# Side-chain replacements in an antibody against a ParE-like toxin

Our target is a ParE-like toxin domain protein from a bacterial type II toxin-antitoxin system. The site we are looking at spans strands, adjoining loops and part of a helix, and mixes charged and hydrophobic side chains.

Here is the target: MKTSFKRPFAQYVKKATKPLRLAIEDEVEMICETPEIGELKAGDLADVRVYKFRFNQQEYLIAYRSPTRNTPVEFMIIDFYQIGTHENFYDKLKQYLRHDKNPREI

And here is the starting binder, an antibody Fv: VH: EVQLVQSGAEVKKPGSSVKVSCKASGGTFKNYAMSWVRQAPGQGLEWMGVIIFISGTTNYAQKFQGRVTITADESTSTAYMELSSLRSEDTAVYYCARWLLINSAILSWGQGTLVTVSS VL: NFMLTQPHSVSESPGKTVTISCTRSSGEVGINSVQWYQQRPGSAPTTVIYEWSKRPSGVPDRFSGSIDSSSNSASLTISGLKTEDEADYYCQSSDDITNAMVFGGGTKLTVL

Predicted starting complex, target first:
Amino acid sequence: MKTSFKRPFAQYVKKATKPLRLAIEDEVEMICETPEIGELKAGDLADVRVYKFRFNQQEYLIAYRSPTRNTPVEFMIIDFYQIGTHENFYDKLKQYLRHDKNPREI
Amino acid sequence: EVQLVQSGAEVKKPGSSVKVSCKASGGTFKNYAMSWVRQAPGQGLEWMGVIIFISGTTNYAQKFQGRVTITADESTSTAYMELSSLRSEDTAVYYCARWLLINSAILSWGQGTLVTVSS
Amino acid sequence: NFMLTQPHSVSESPGKTVTISCTRSSGEVGINSVQWYQQRPGSAPTTVIYEWSKRPSGVPDRFSGSIDSSSNSASLTISGLKTEDEADYYCQSSDDITNAMVFGGGTKLTVL
């Protein structure tokens, strides 16, 4: 399973304390082992999954997309978009995805 | 696949307490929670609270804060709901419901326990 | 906190299609999953839809679920109505921050 860390995710991890960074790495590994563990979203966030975990009594959210179910295992990539707390999480995520959106309108 | 069996009906006087049990069989406890939901006669479903099995963490609906206690015994796969200071308005069928934490979806419901509060 | 608003009752003839709405008062309907429960008189509820649109094993495909982001609502649609579909229907979702469960007020479906 390959991983891709988008800029909002990577920047958050870079600023994190060492204990938090290690916790994030463990949770990323959990997602890679079981990509369906995050709650699927609908509407404006269709196909995004959000996984919640607690560290030092604070809830953190990880937003990602997993490969389509027909993707061969050797080509499976999980895209990690964002990590943070609840404050403005979904608004920031939508804003990022709008600028990075690859339309499939046709 | 997961079966939830609740304790039998109870008749209680105002001001007393009731403790309803809910035994789970089948499946694993990992990533599950047990909610308690009640339904007064002719009324809708009302959430009372939840316990998360792995952590023992509870969360209660504001209406029941101070009157409800939800516990679990992992060794017997049993959850309990205790409601104190009973009033006639607490007459209802009480359900336990097992949840998958990831999507907050109820996977299975207990058969319900009628609690009648009468003077 | 938020509310889920359902019509009090709906009715329709056997063989026809009915749609029951569930409008979320705050927070986006696409963030926290919507479940639908069927309850026949004297019985415990059963799950007919979870995660907005998925059916548990054993639920007929004439039950379907959808959302509409513009009205911030979810819908349960029952096609090919049968007399055994006569029941109370509840939607349910959760508060994303507190994880509190919220039920709609329920809809009585009458099959004429």
């Amino acid at each position: 399973m390959k991983t891709s860390f988008k800029r909002p995710f990577a920047q958050y991890v870079k600023k994190a304390t060492k204990p938090l960074r290690l916790a994030i790495e463990d949770e990323v590994e959990m997602i890679c082992e079981t990509p369906e563990i995050g709650e699927l979203k609908a509407g404006d966030l269709a196909d995004v999954r959000v996984y919640k975990f607690r560290f030092n009594q604070q809830e953190y959210l990880i937003a990602y997309r997993s490969p389509t179910r027909n993707t061969p295992v050797e080509f499976m990539i999980i895209d990690f978009y964002q990590i943070g707390t609840h404050e403005n999480f979904y608004d920031k995520l939508k804003q990022y995805l709008r600028h990075d959106k690859n339309p499939r309108e046709i | 696949e997961v079966q939830l069996v609740q304790s039998g009906a109870e008749v209680k006087k105002p001001g007393s307490s009731v403790k309803v049990s809910c035994k789970a069989s089948g499946g694993t406890f990992k990533n599950y929670a047990m909610s308690w939901v009640r339904q007064a006669p002719g009324q809708g479903l009302e959430w009372m609270g939840v316990i998360i099995f792995i952590s023992g963490t509870t969360n209660y609906a504001q209406k029941f804060q101070g009157r409800v206690t939800i516990t679990a015994d992992e060794s017997t796969s049993t959850a309990y709901m205790e409601l104190s200071s009973l009033r006639s308005e607490d007459t209802a069928v009480y359900y336990c419901a097992r949840w998958l934490l990831i999507n907050s979806a109820i996977l299975s419901w207990g058969q319900g326990t009628l609690v009648t509060v009468s003077s | 906190n938020f509310m889920l608003t359902q019509p009090h009752s709906v009715s329709e003839s056997p063989g026809k299609t009915v749609t029951i709405s569930c409008t979320r008062s705050s927070g986006e309907v696409g963030i926290n999953s919507v479940q639908w429960y069927q309850q026949r008189p004297g019985s415990a509820p059963t799950t007919v839809i979870y995660e907005w649109s998925k059916r548990p094993s054993g639920v007929p495909d004439r039950f379907s679920g959808s959302i509409d982001s513009s009205s911030n609502s979810a819908s349960l649609t029952i096609s090919g109505l049968k007399t055994e579909d006569e029941a109370d229907y509840y939607c349910q979702s959760s508060d994303d921050i507190t994880n509190a469960m919220v039920f709609g007020g329920g809809t009585k479906l009458t099959v004429l």

Numbering runs sequentially along each chain, without an antibody numbering scheme. Every structure and every effect on binding here is computed, not measured.

In the starting model, the light chain makes most of the contacts. In its CDR-L1 loop, Gly30, Ile31 and Ser33 form backbone hydrogen bonds with target Ala42, Lys41 and Glu39, respectively. Light-chain Trp52 rests on target Leu40, Lys41 and Ala42, while CDR-L3 meets target Lys52, His86 and Tyr90. Heavy-chain Ile102 touches target Ile37.

We compare each variant with the parent sequence, meaning the best design so far.

## Light-chain Asp96Arg

Asp96Arg sends predicted affinity sharply down. The aspartate, in CDR-L3, holds target Lys52 through a salt bridge and a backbone hydrogen bond, and both packs against and hydrogen-bonds to target Tyr90. With arginine, no reliable pose emerges, plausibly because a long, positive side chain now faces a lysine.

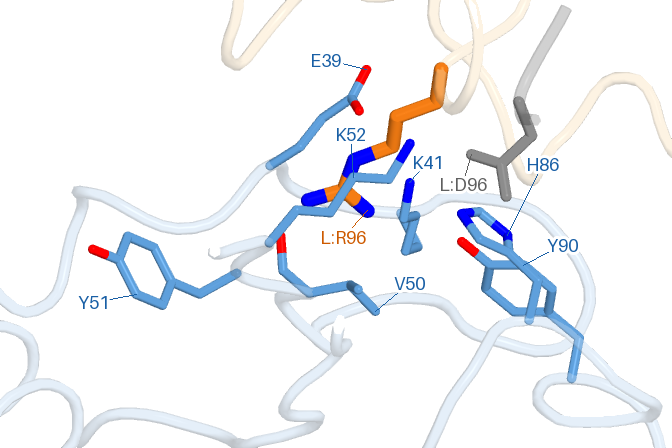
Light-chain Asp96Arg is overlaid on the parent's pose near target Lys52 and Tyr90, with the old side chain gray, the new one orange and target residues blue. Dashes in these pictures mark polar contacts in a single prediction; only those that persist from model to model count as bonds in the text.

## Light-chain Gly30Trp, Ser33Tyr and Trp52Val

For these replacements, the predicted outcome is a large loss of affinity. The binder can no longer be placed with confidence. Two small residues that bond to target Ala42 and Glu39 become aromatic, while the ring covering target Leu40 to Ala42 disappears. Crowding or lost packing could be responsible.

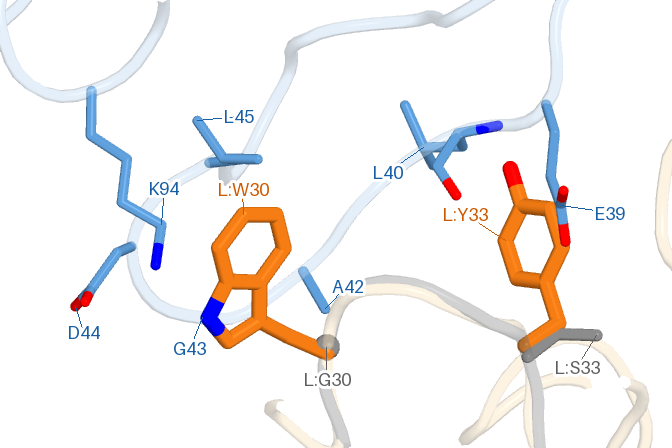
Light-chain Gly30Trp and Ser33Tyr are overlaid on the parent's pose beside target Glu39, Leu40 and Ala42.

## Light-chain Ile31Asp, Ser33Gly and Ile97Leu

This combination is predicted to be strongly unfavorable for binding. In the parent sequence, the two isoleucines lie against target Tyr90 and His86, respectively. The variant has no dependable pose. Putting a charge where Ile31 meets an aromatic ring may be costly, but we cannot separate the replacements.

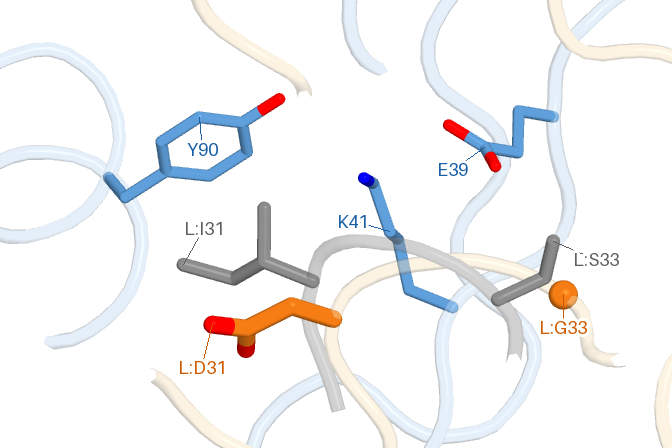
Light-chain Ile31Asp and Ser33Gly appear with target Glu39, Lys41 and Tyr90.

## Heavy-chain Ile102Ser

If we apply Ile102Ser, binding is expected to stay about flat. This CDR-H3 isoleucine packs against target Ile37, whereas serine only grazes Ile37 and Glu39. Elsewhere, light-chain Glu28 gains packing on target Lys94, and light-chain Ser33 loses its backbone bond to target Glu39. The isoleucine seems dispensable here, but with no gain, the parent sequence stays.

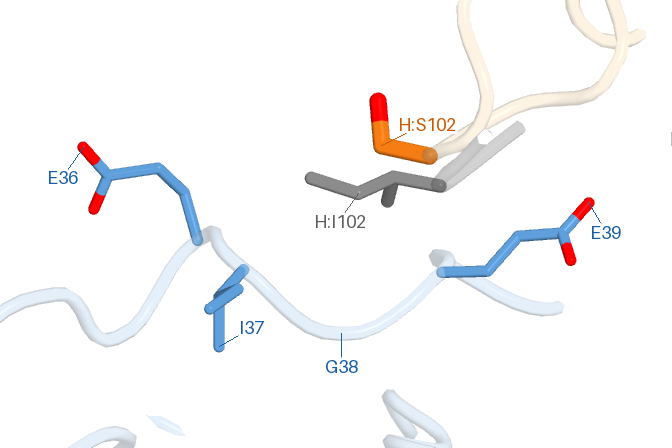
Heavy-chain Ile102Ser appears beside target Glu36 through Glu39.

## Light-chain Glu28Tyr, Gly30Trp and Ile97His

Against the target, this form is predicted to perform far worse than the parent sequence. Glu28 sits near the like charges of target Asp44 and Asp91, but also forms a salt bridge with target Lys94, which tyrosine cannot replace. The residues facing target Ala42 and His86 change too, and without a trustworthy pose the cause remains open.

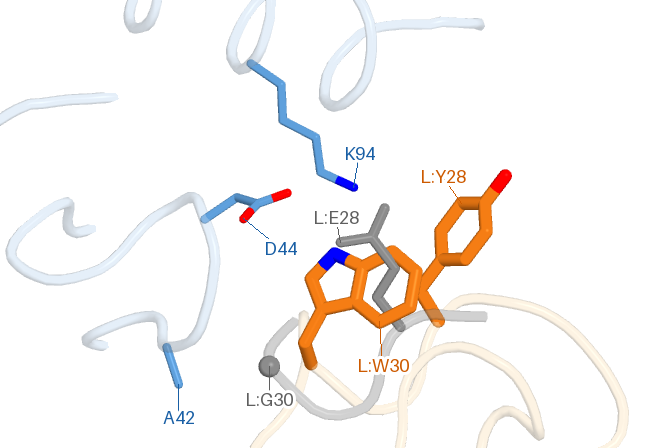
Light-chain Gly30Trp and Glu28Tyr are shown with target Ala42, Asp44 and Lys94.

## Light-chain Gly30Lys

Gly30Lys alone takes computed affinity steeply down. Glycine bonds backbone to backbone with target Ala42, and with lysine the model finds no convincing complex. That close approach may leave little room for a side chain, or the loop may prefer glycine's flexibility.

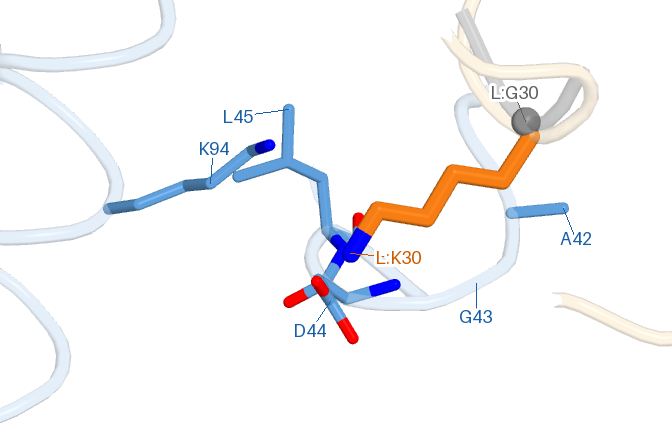
Light-chain Gly30Lys is laid onto the parent's pose near target Ala42, Asp44 and Lys94.

## Light-chain Asp96Tyr

For Asp96Tyr, the prediction is a large loss of affinity. The pose becomes uncertain. Tyrosine can hydrogen-bond, but it is bulky and cannot form the salt bridge to target Lys52. Together with the arginine result, this suggests that the position needs a negative charge.

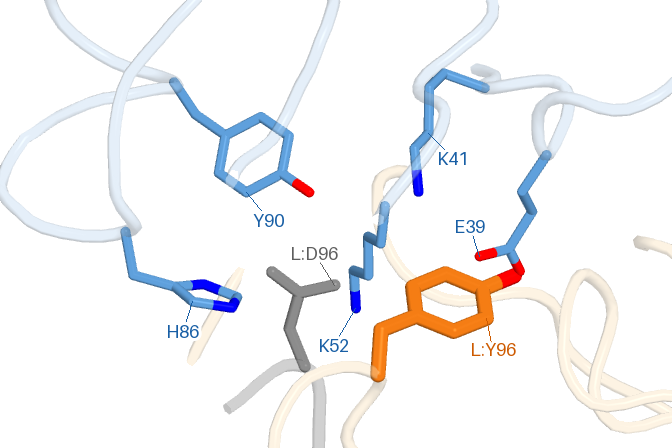
Light-chain Asp96Tyr is laid onto the parent's pose among target Lys52, His86 and Tyr90.

## Light-chain Gly30Leu, Ile31Lys and Asp96His

These replacements are modelled as highly unfavorable for binding. No credible pose remains. The acid facing target Lys52 is gone, the glycine by target Ala42 gains a side chain, and a positive charge arrives near target Lys41. Any of these could contribute.

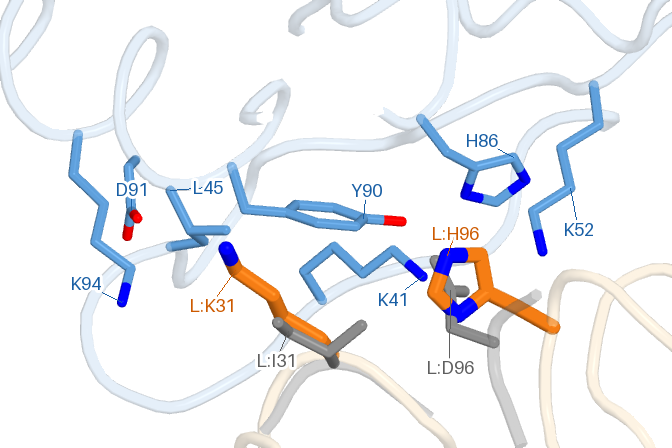
Light-chain Asp96His and Ile31Lys are overlaid on the parent's pose near target Lys41, Lys52 and Tyr90.

## Heavy-chain Leu101Tyr

If we apply Leu101Tyr, predicted binding goes up. Neither leucine nor tyrosine makes a persistent target contact from this CDR-H3 position in these models, so direct contacts do not explain the gain. We carry Tyr101 forward in the new parent sequence.

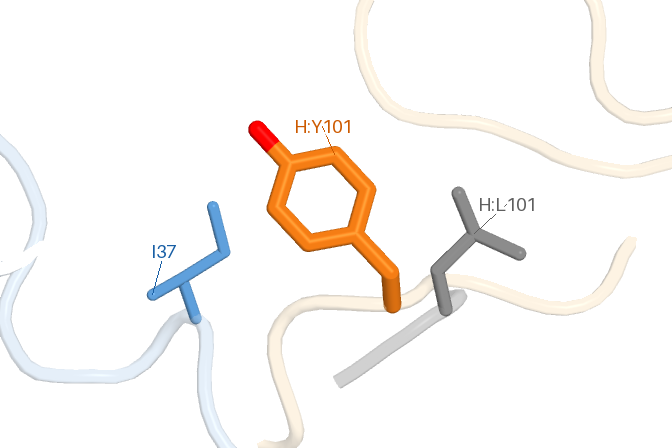
Heavy-chain Leu101Tyr appears near target Ile37, with the old binder laid onto the new pose.

## Light-chain Asn99Asp

The Asn99Asp form is predicted to perform worse than the parent sequence. This CDR-L3 asparagine hydrogen-bonds to target Lys52, and aspartate turns that contact into a salt bridge. Why doesn't that help? Perhaps another acid is unwelcome near target Glu59 and light-chain Asp96, which already pairs with the lysine. We keep asparagine.

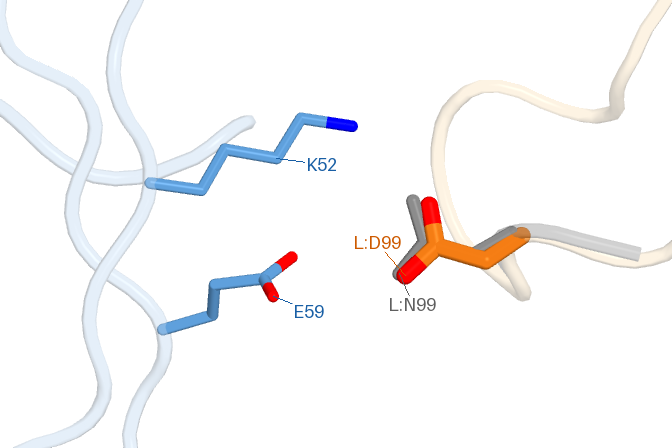
Light-chain Asn99Asp is shown with target Lys52 and Glu59.

## Light-chain Trp52Tyr, Lys54Arg and Asp96Glu

Together, these replacements move predicted affinity up. Glu96 preserves the bonds to target Lys52 and Tyr90 and adds packing against target His86. Tyr52 loses touch with target Leu40, while Arg54, like the lysine, sits near positively charged target Arg49.

Elsewhere, light-chain Glu51 gains a salt bridge to that arginine, heavy-chain Ile102 meets target Lys52, and heavy-chain Asn103 bonds to the backbone of target Glu36. No replacement can take sole credit, and all three enter the parent sequence.

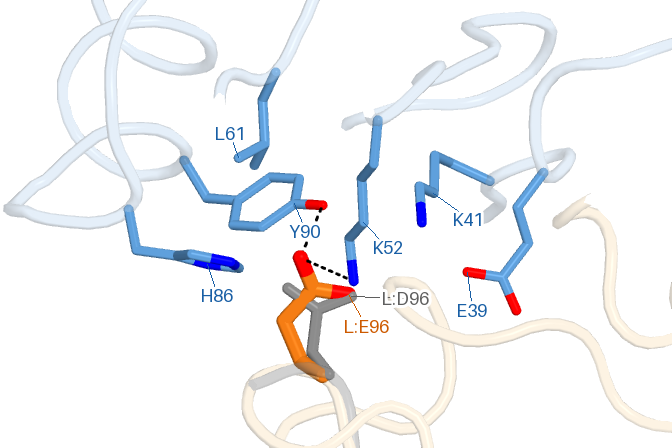
Light-chain Asp96Glu sits among target Lys52, His86 and Tyr90.

## Light-chain Glu51Met

For Glu51Met, the computed outcome is a large loss of affinity. This CDR-L2 glutamate rests against target Leu40 and pairs with target Arg49. Methionine has similar reach but no charge, and gives no reliable pose. The salt bridge probably matters, especially with light-chain Arg54 nearby.

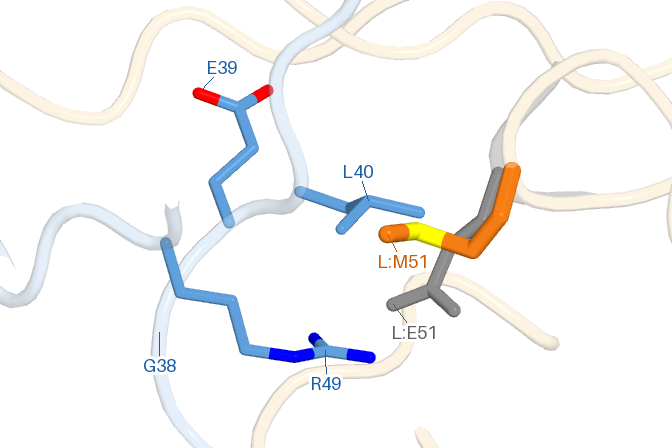
Light-chain Glu51Met is overlaid on the parent's pose beside target Leu40 and Arg49.

## Heavy-chain Tyr101Leu and Asn103Lys, light-chain Ile97Gln

This set is predicted to be very unfavorable for binding. In the current parent sequence, Tyr101 does touch the target, at Ile37 and Tyr51. Asn103 meets target Glu36 and Glu39, and Ile97 meets target His86. The variant cannot be placed reliably, and undoing the earlier tyrosine gain may be only part of the reason.

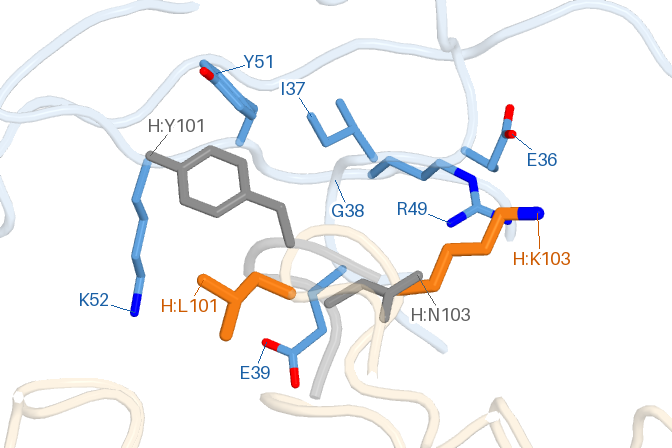
Heavy-chain Asn103Lys and Tyr101Leu are laid onto the parent's pose near target Glu36, Ile37, Glu39 and Tyr51.

## Heavy-chain Ile102Leu and Ser104Glu, light-chain Arg54Glu

If we make these replacements, binding is expected to fall sharply. Ser104's hydrogen bond to target Glu39 gives way to two neighboring acids, and Leu102 leaves target Lys52 to brush target Ile37. New salt bridges form, from light-chain Glu54 to target Arg69 and from light-chain Glu96 to target Lys41, but repulsion and lost packing may outweigh them.

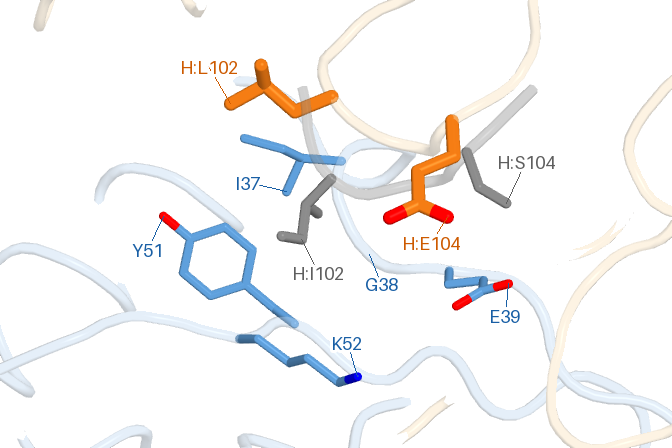
Heavy-chain Ile102Leu and Ser104Glu appear with target Ile37, Glu39 and Lys52.

## Heavy-chain Asn103Asp, light-chain Ile31Glu and Ser33Tyr

In the prediction, this form performs far worse than the parent sequence. Asn103 and Ser33 both contact target Glu39, so the variant may bring repulsion and crowding to one spot. It also puts a charge where Ile31 packs against target Tyr90. With no dependable pose, these explanations remain tentative.

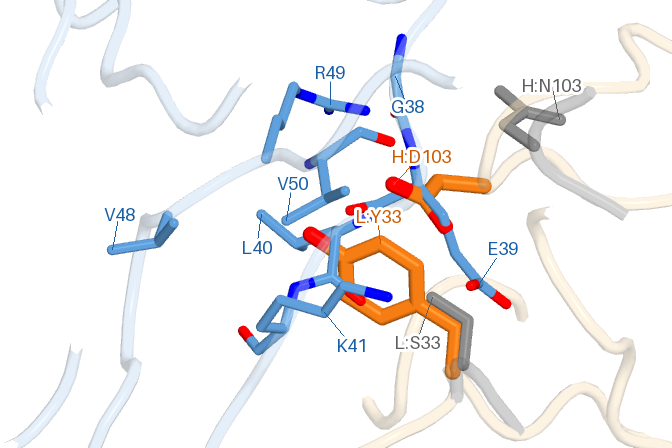
Heavy-chain Asn103Asp and light-chain Ser33Tyr are overlaid on the parent's pose near target Glu39, Leu40 and Lys41.

## Light-chain Gly30Trp, Ile31Tyr and Asn99Gln

With these replacements, modelled affinity goes far down. Both aromatics keep their backbone bonds and add packing, Trp30 on target Ala42 and Gly43, and Tyr31 on target Leu45. However, Gln99 loses the asparagine's hydrogen bonds to target Lys52 and Glu59. Light-chain Glu28 also loses its salt bridge to target Lys94, and light-chain Asn32 its bond to target Glu39. Extra packing apparently does not repay those losses.

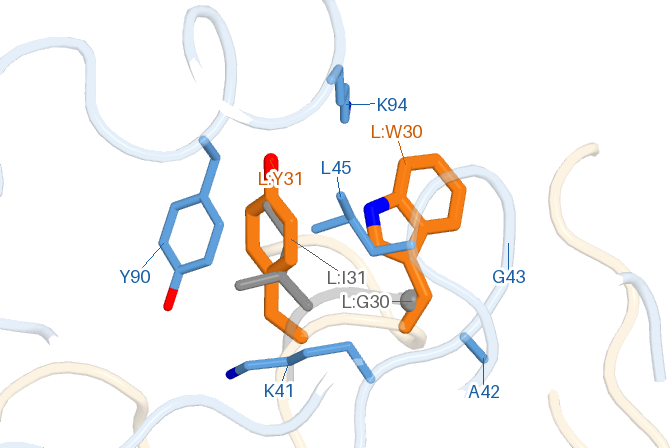
Light-chain Ile31Tyr and Gly30Trp are shown against target Ala42, Gly43, Leu45 and Tyr90.

## Heavy-chain Trp99Gln, light-chain Tyr52Trp and Glu96Asp

For this combination, the predicted outcome is a gain of affinity. Both light-chain positions return to their starting residues. Trp52 regains target Leu40, while Asp96 keeps target Lys52 and Tyr90 but gives up His86. Light-chain Asn32 gains packing on target Glu39, though heavy-chain Asn103 and light-chain Ile67 lose contacts.

Heavy-chain position 99 has no lasting target contact before or after, and the contacts do not clearly explain the gain. All three replacements join the parent sequence.

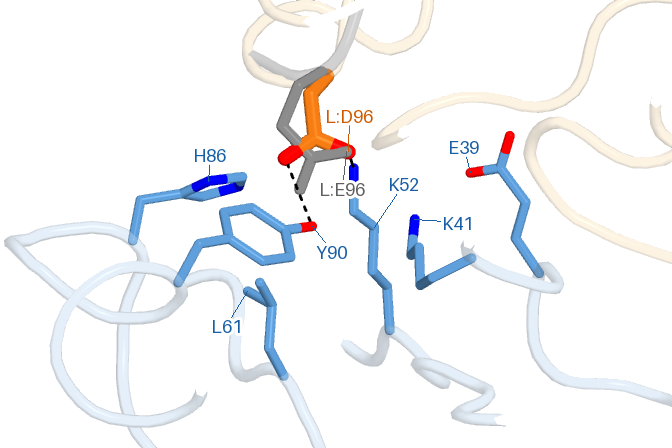
Light-chain Glu96Asp appears among target Lys52, His86 and Tyr90.

## Heavy-chain Tyr101Ile and Asn103Trp, light-chain Ile31Tyr

These replacements are computed to be strongly unfavorable for binding. Tyr101 packs against target Ile37 and Tyr51 and bonds to the backbone of target Lys52, whereas isoleucine scarcely reaches Ile37. Trp103 and Tyr31 both add contacts, but heavy-chain Leu100 loses target Ile37, and light-chain Glu28 loses its salt bridge to target Lys94. That bridge breaks in both Tyr31 variants, which hints that the ring displaces it.

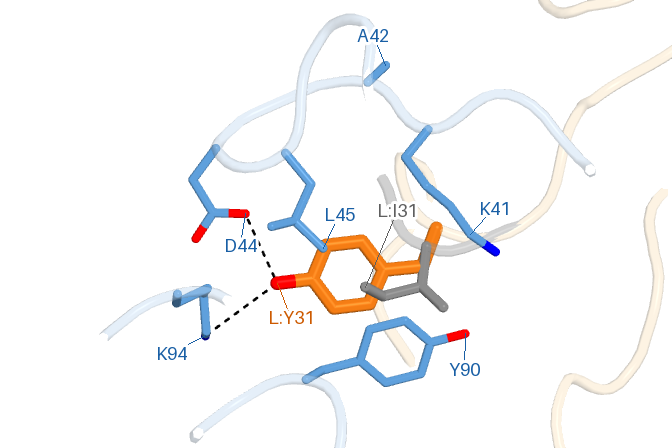
Light-chain Ile31Tyr is shown with target Asp44, Leu45, Tyr90 and Lys94.

## What the predictions favor

The best design overall is the variant made with heavy-chain Trp99Gln and light-chain Tyr52Trp and Glu96Asp. It is predicted to bind far better than the start, from which it differs only by heavy-chain Trp99Gln and Leu101Tyr and light-chain Lys54Arg.

Here is its sequence: VH: EVQLVQSGAEVKKPGSSVKVSCKASGGTFKNYAMSWVRQAPGQGLEWMGVIIFISGTTNYAQKFQGRVTITADESTSTAYMELSSLRSEDTAVYYCARQLYINSAILSWGQGTLVTVSS VL: NFMLTQPHSVSESPGKTVTISCTRSSGEVGINSVQWYQQRPGSAPTTVIYEWSRRPSGVPDRFSGSIDSSSNSASLTISGLKTEDEADYYCQSSDDITNAMVFGGGTKLTVL

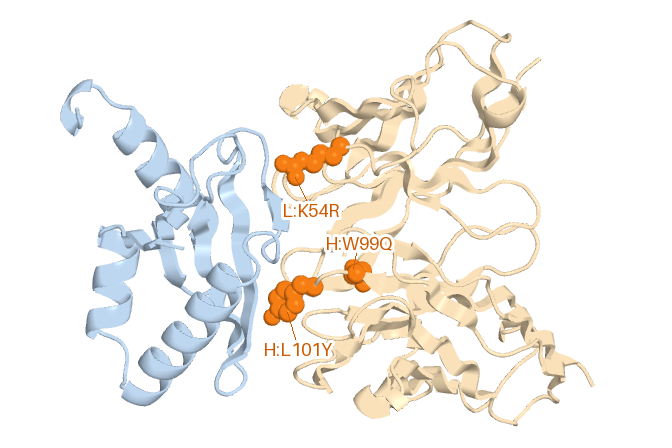
The whole final complex shows the target in pale blue and the binder in pale orange, with side chains that differ from the start as orange spheres.

So what does this target want? The predictions favor a light chain that follows target Glu39 to Ala42 closely, with glycine at position 30 and, on the evidence of combined replacements, isoleucine at 31 and serine at 33. Light-chain position 52 covers the same stretch with an aromatic ring, either tryptophan or tyrosine.

They also favor well-placed light-chain acids: aspartate or glutamate at 96 for target Lys52, Glu51 for target Arg49, and probably Glu28 for target Lys94. Light-chain position 99 does best as a neutral asparagine, bonding to target Lys52 and Glu59.

On the heavy chain, they favor Tyr101, which ends up against target Ile37 and Tyr51. Heavy-chain Gln99 and light-chain Arg54 belong to the best design, but neither is tested alone.

The predictions argue against removing the acids at light-chain 51 and 96, enlarging the CDR-L1 contact residues, and adding negative charge beside target Glu39 or Glu59. A new salt bridge or extra packing has to be weighed against the contacts it disturbs.